The target is Pcc1 from the archaeal family Methanotrichaceae, a small protein annotated as a transcription factor. The binder is a 115-residue nanobody.

Target sequence: MRGSAEIAFEVEDPEAVAAALAPEAEDQIQRSHVRIEAVEGAVLLKVESEDLVSLRAALNTWIRLVDIAIKMVKV

Starting nanobody: EVQLVESGGGLVQTGDSLRLSCAASGSTFSRYLVAWFRQAPGKQRELVARVVGDVDIKYADFAKVRFTISRDTAKQTVYLQMSSLRPEDTAVYYCAVFGRFGLYWGQGTQVTVSS

Modelled complex:
């Protein structure tokens, strides 16, 4: 059963946050499709997975990565 | 399984320069977010500098003039050039790399600056 999620993170510098995350999105080793998109005022995390277990795993991983990227960019 | 090895630390005099290196080993190395941190005795670890991509660099206030972060993507190595060193720069310096499992940390290299 397929699943998807989209989460918006309101940030001051979306382009820098997206740039920090881009290489990790390219090196995915999970059974999920992850996209990072910078929009005005926010970064969007978009995840599509073939099952709910993979979706949960991807969300857990990527929410943590986004949080770290936001903190590192603010320096 | 990324392993980071810092080198280049040592004992130097006030006013000296040092170049720290951080070499990555293992199967994966993020090329887009790399940072240097330092930790003085009894203090919390603090950011020194970080780079996102090739050009988005930020420094802590104490480092803006005297320190330069750079990277050599071909060698998977990150550098911190430190000049005009002061006793307050004495600390263990750590490199960190952002990867798919969060931040990866090196073991640290000691920098000691004497009067």
């Amino acid at each position: 059963m397929r699943g998807s999620a989209e989460i918006a993170f309101e940030v001051e510098d979306p382009e820098a946050v997206a740039a920090a995350l881009a290489p990790e999105a390219e090196d995915q080793i999970q059974r999920s499709h992850v996209r990072i998109e910078a929009v005005e005022g926010a970064v969007l995390l978009k995840v599509e997975s073939e099952d709910l277990v993979s979706l949960r795993a991807a969300l857990n991983t990527w929410i943590r990565l986004v949080d770290i990227a936001i903190k590192m960019v603010k320096v | 399984e990324v392993q980071l090895v810092e080198s280049g630390g040592g004992l130097v005099q006030t006013g000296d320069s040092l170049r720290l290196s951080c070499a990555a080993s293992g199967s994966t190395f993020s090329r887009y977010l790399v940072a240097w941190f330092r930790q003085a005795p009894g203090k919390q670890r603090e950011l020194v500098a970080r780079v996102v991509g090739d050009v988005d660099i930020k420094y802590a206030d104490f480092a803006k003039v005297r320190f330069t972060i750079s990277r050599d993507t071909a060698k998977q190595t990150v550098y911190l050039q430190m000049s005009s060193l002061r006793p307050e720069d004495t600390a263990v310096y750590y490199c960190a790399v952002f990867g798919r499992f969060g931040l990866y940390w090196g073991q640290g290299t000691q920098v000691t600056v004497s009067s």

The site is mostly helical. One stretch of the target offers A19, A20, L21 and P23 beside the acidic E24 and E26. Another runs from T61 and R64 through the nonpolar L65, I68, A69, M72 and V73 to the chain's end at K74 and V75.

All structures and binding outcomes here are computed rather than measured. Residues are numbered sequentially along each chain, not by an antibody scheme, and every edit is to the nanobody.

## Design 1: Y32R

Y32 in CDR1 becomes arginine. The tyrosine's contacts are unknown, since the starting nanobody cannot be placed reliably on the target. Predicted affinity increases greatly, making this the running best. R32 lies against target P23 and forms a salt bridge with E24, a charge pairing that probably helps settle the pose.

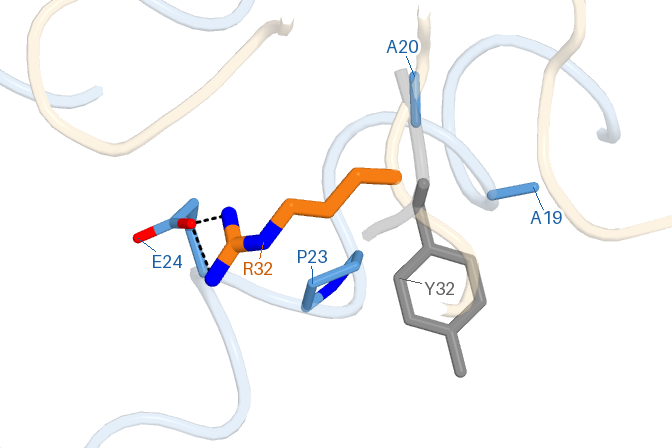
Y32R beside target A19, A20, P23 and E24, with the old side chain gray, the new one orange and target residues blue. Here and below, any dashes link polar atoms that lie close in one sampled model; a bond that most other predictions lack is treated as absent in the text.

## Design 2: R50I/F98Y

In CDR2, R50 touches target V73 and hydrogen-bonds to the backbone of M72 and V73. In CDR3, F98 sits among target A20, L21, L65, I68 and A69. The double edit underperforms in silico and is dropped. I50 touches target M72 and V73, but its side chain cannot hydrogen-bond, while Y98 keeps the ring's contacts and adds a hydrogen bond to the target L65 backbone. Either edit could be responsible.

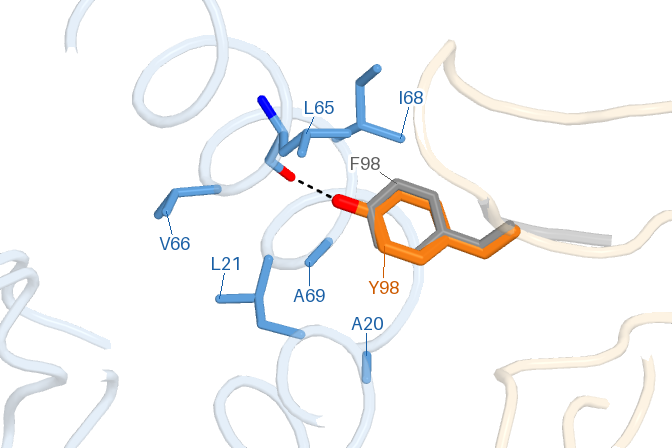
F98Y among target A20, L21, L65, V66, I68 and A69.

## Design 3: R31F

Phenylalanine replaces a CDR1 arginine that rests on target P23 and pairs with E26. Predicted binding is weaker, so R31 stays. F31 finds no lasting contact, and the neighboring R32 loses its salt bridge to target E24, suggesting that this acidic edge needs positive partners.

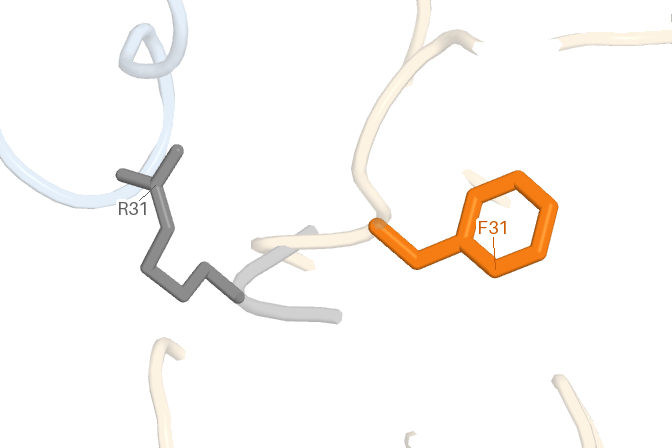
R31F, with the previous binder laid onto the new pose.

## Design 4: G99H

G99 in CDR3, which only grazes target E24 and L65, becomes histidine. The edit is predicted to be deleterious and is discarded. H99 just brushes target E24, and the contacts offer no clear cause.

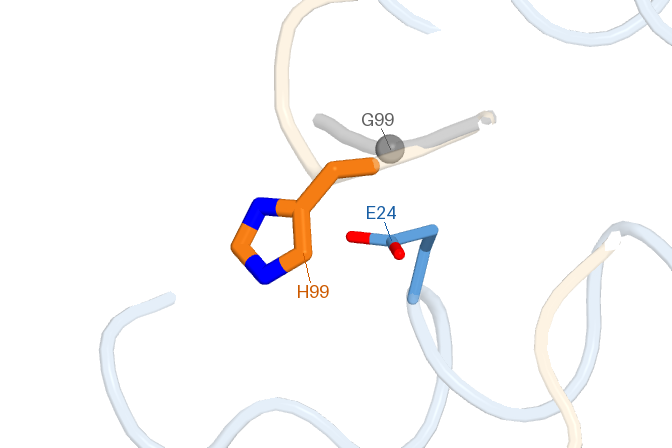
G99H near target E24.

## Design 5: L33F/D56Y

L33 in CDR1 contacts target A20 and M72, while D56 in CDR2 lies near the similarly charged target D13. With both made aromatic, predicted affinity decreases, and neither edit is kept. Y56 trades the charge clash for contact with target E15, A16 and A19. However, F33 loses target A20, and binder R50 loses its hydrogen bond to target M72. The larger ring at 33 may fit poorly, but the two effects cannot be separated.

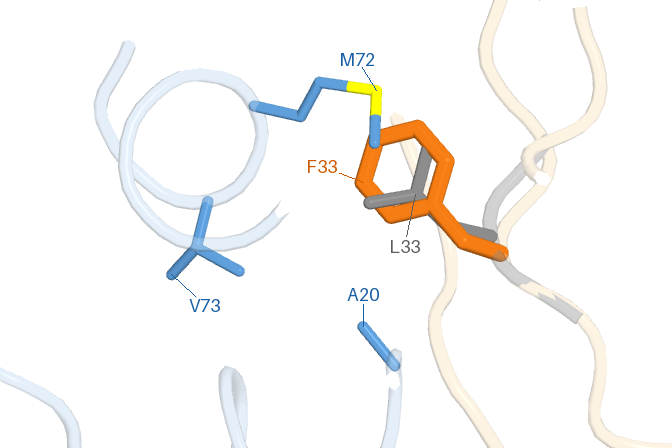
L33F with target A20, M72 and V73.

## Design 6: F98Y

This time the only edit adds a hydroxyl to F98, the ring lodged against target A20, L21, L65, I68 and A69. By the model, the design is less likely to bind, and it is set aside. Y98 retains those contacts and hydrogen-bonds to the target L65 backbone. That bond may not repay the cost of burying a polar group in nonpolar surroundings.

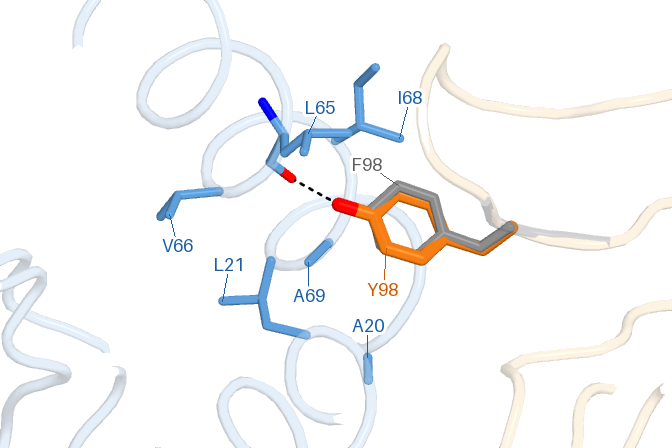
F98Y surrounded by target A20, L21, L65, V66, I68 and A69.

## Design 7: F98L

The same phenylalanine, spanning both stretches of the site, becomes leucine. This design outperforms the running best in silico and takes its place. L98 contacts only target I68 and A69, but binder R100 gains a hydrogen bond to the target E24 backbone, and the backbone of binder F101 gains one to target R64. A smaller nonpolar residue plausibly lets CDR3 seat better.

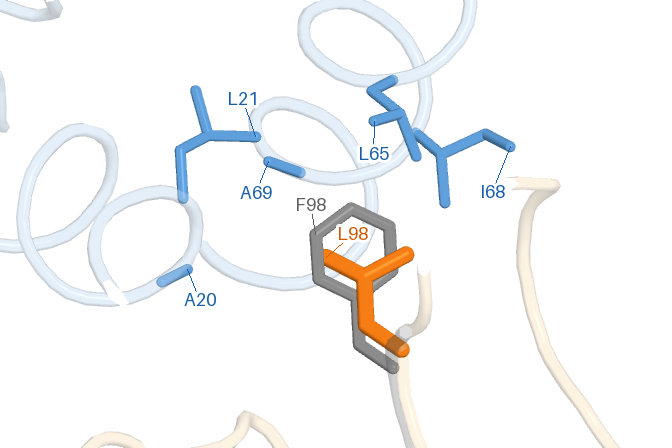
F98L with target A20, L21, L65, I68 and A69.

## Design 8: G99S

Serine replaces G99, still in faint contact with target E24 and L65. Predicted binding weakens, and glycine is retained. S99 touches the same residues just as lightly, while binder R100 loses its salt bridge to target E24, which may account for the decline.

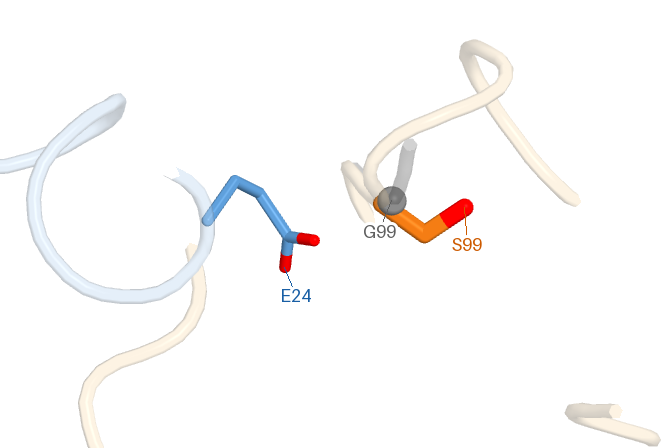
G99S next to target E24.

## Design 9: D54G/Y59L

Both edits fall in CDR2, where D54 has no consistent partner and Y59 skims target V75. The pair is predicted to be beneficial and joins the running best. G54 and L59 are no more engaged than before, but binder L47 now reaches target M72, and binder K58 lies against target K74 and hydrogen-bonds to its backbone. Binder R50 gives up its bond to target M72. The benefit looks indirect and cannot be assigned to either edit.

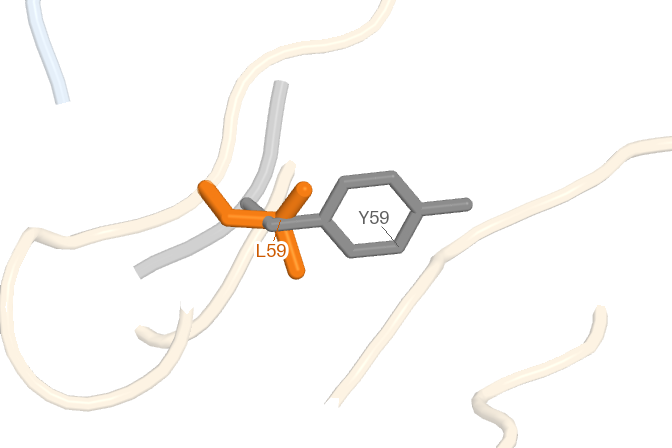
Y59L, with no target residue close enough to be drawn.

## Design 10: L98P

Proline takes the place of L98, which rests on target I68 and A69. Predicted affinity falls, so leucine remains. P98 contacts target I68 and M72, and binder L47 loses its contact with M72. Although nonpolar, proline restricts the backbone and may distort the loop.

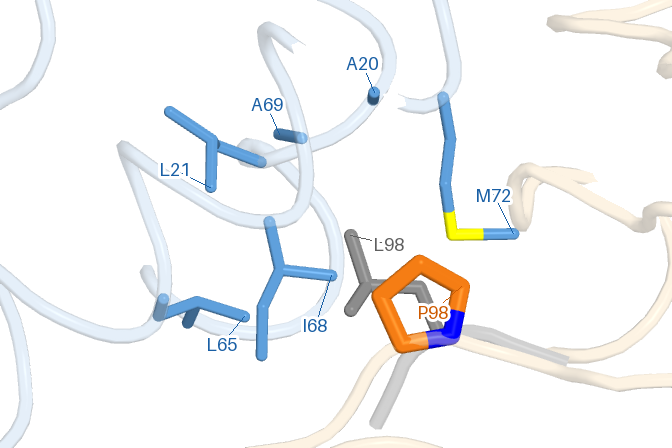
L98P among target A20, L21, L65, I68, A69 and M72.

## Design 11: F101W

F101 in CDR3, whose backbone hydrogen-bonds to target R64, becomes tryptophan. The edit is predicted to be neutral and is not carried forward. W101 keeps the bond and adds contact with target T61, which apparently contributes little.

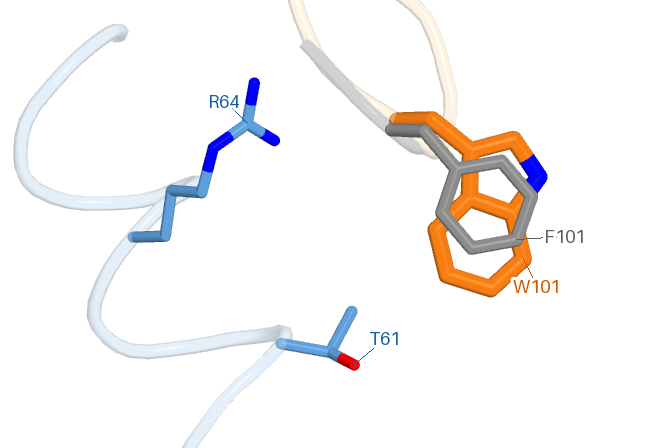
F101W beside target T61 and R64.

## Design 12: L98K

Lysine replaces the leucine facing target I68 and A69. Predicted binding is far weaker, leaving the running best unchanged. K98 forms a salt bridge with target E24 and keeps A69 but leaves I68. Binder L33 also loses target A20, and binder F37 and L47 lose target M72. A charge here seems to unsettle the nonpolar center of the interface, at a cost the salt bridge cannot cover.

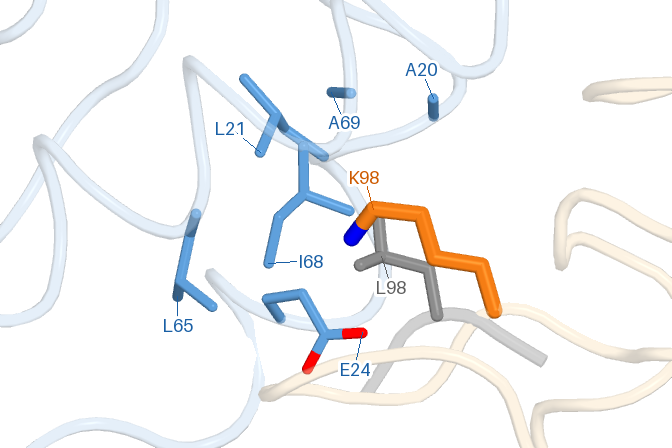
L98K with target A20, L21, E24, L65, I68 and A69.

## Design 13: G102Y

G102 in CDR3 lightly touches target R64, L65 and I68. With tyrosine there, the design underperforms in silico and is dropped. Binder F101 gains contact with target T61, but Y102 merely grazes target L65 and I68. The loop may depend on glycine's small size or flexibility.

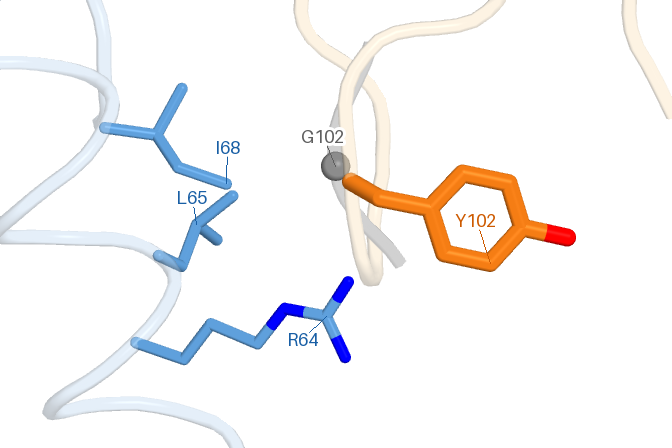
G102Y near target R64, L65 and I68.

## Design 14: G99M

Methionine is placed at G99, on the fringe of target E24 and L65. Predicted affinity is about the same, and glycine stays. M99 hardly engages either residue, though binder R100 now leans on target E24 and binder F101 on target T61. Since methionine is tolerated and serine is not, size alone cannot explain this position.

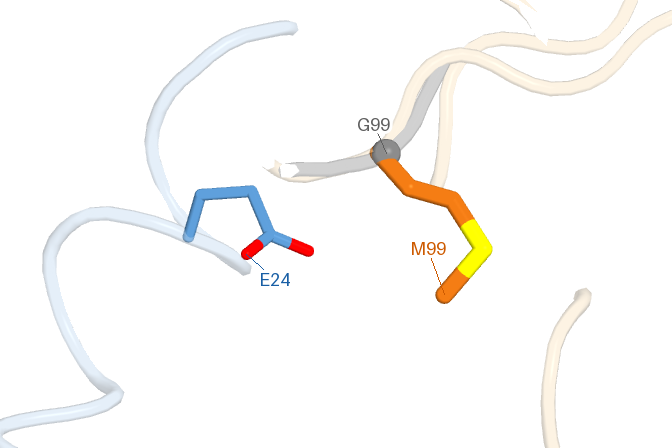
G99M beside target E24.

## Design 15: G102H

Histidine replaces G102, which skims target R64, L65 and I68. The model makes this design less likely to bind, and it is not kept. H102 brushes only target I68, while binder F101 again reaches target T61. As with tyrosine, a ring probably costs loop freedom without gaining useful packing.

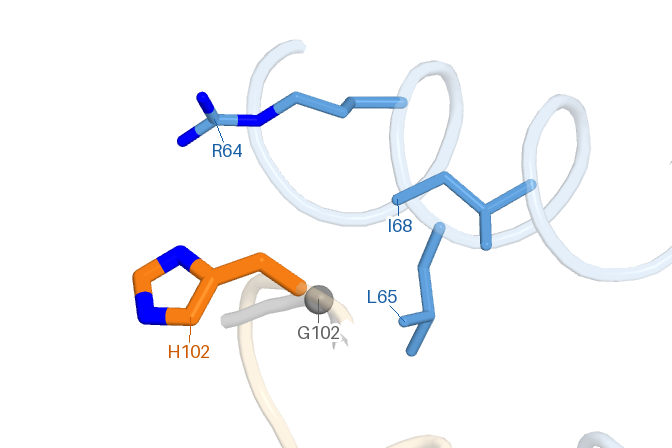
G102H with target R64, L65 and I68.

## Design 16: R50L

R50, now lying against target V73 and V75 and hydrogen-bonded to the V73 backbone, becomes leucine. Predicted affinity decreases sharply, so arginine is retained. L50 contacts target M72 and V75 without that bond. Binder K58 exchanges its bond to the target K74 backbone for a salt bridge with target D13, and binder L47 loses target M72. The likely cause is a lost polar hold on the target's C-terminal backbone, which isoleucine in design 2 also cannot supply.

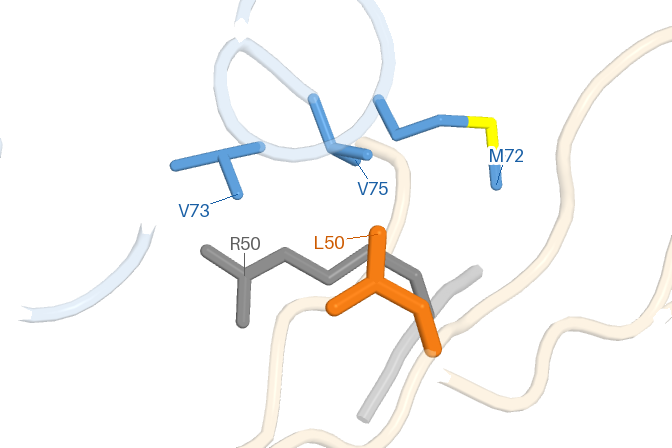
R50L beside target M72, V73 and V75.

## Design 17: F101L

Leucine replaces F101, whose contact is a backbone hydrogen bond to target R64. Predicted binding is essentially unchanged, and the running best stands. L101 only grazes target R64 and L65, suggesting that neither the ring nor that bond is essential.

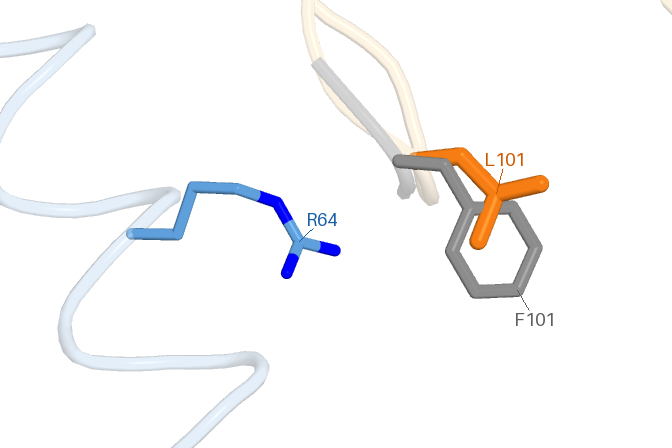
F101L next to target R64.

## The resulting design

The best overall is design 9, which carries Y32R/D54G/Y59L/F98L. It far outperforms the starting nanobody in silico, and its interface is predicted with confidence.

Final sequence: EVQLVESGGGLVQTGDSLRLSCAASGSTFSRRLVAWFRQAPGKQRELVARVVGGVDIKLADFAKVRFTISRDTAKQTVYLQMSSLRPEDTAVYYCAVLGRFGLYWGQGTQVTVSS

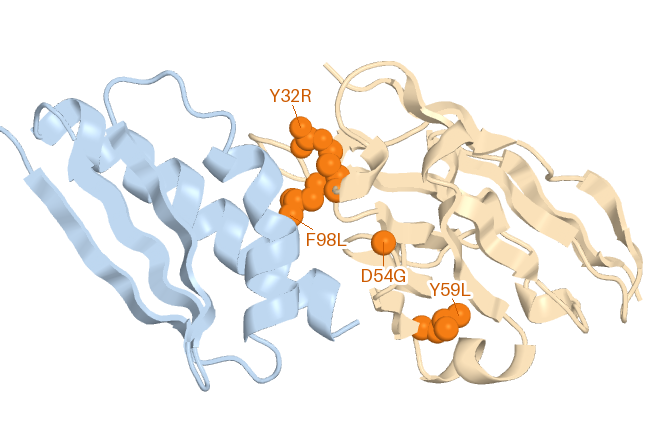
The whole final complex, with the target pale blue, the binder pale orange and side chains that differ from the start as orange spheres.

The predictions favor a nonpolar center with basic residues at its edges. At the center, binder L33, F37, L47, V52, L98 and L103 together cover target A19, A20, I68, A69 and M72. Position 98 does best with leucine, a medium-sized aliphatic side chain that outperforms phenylalanine in silico despite touching less of the target.

On the acidic edge, the model favors arginine at binder positions 31 and 32, paired with target E26 and E24 respectively, with binder R100 also meeting E24. At the target's C-terminal end, it favors binder R50 and K58 hydrogen-bonding to the backbone of target V73 and K74, although K58 itself is not varied. Binder position 101 accepts phenylalanine, tryptophan or leucine.

The predictions argue against hydrophobic replacements for binder R31 or R50, against tyrosine, proline and especially lysine at 98, against serine or histidine at 99, and against rings in place of G102. They favor preserving the central packing and the polar contacts at its edges over adding an isolated hydrogen bond or salt bridge.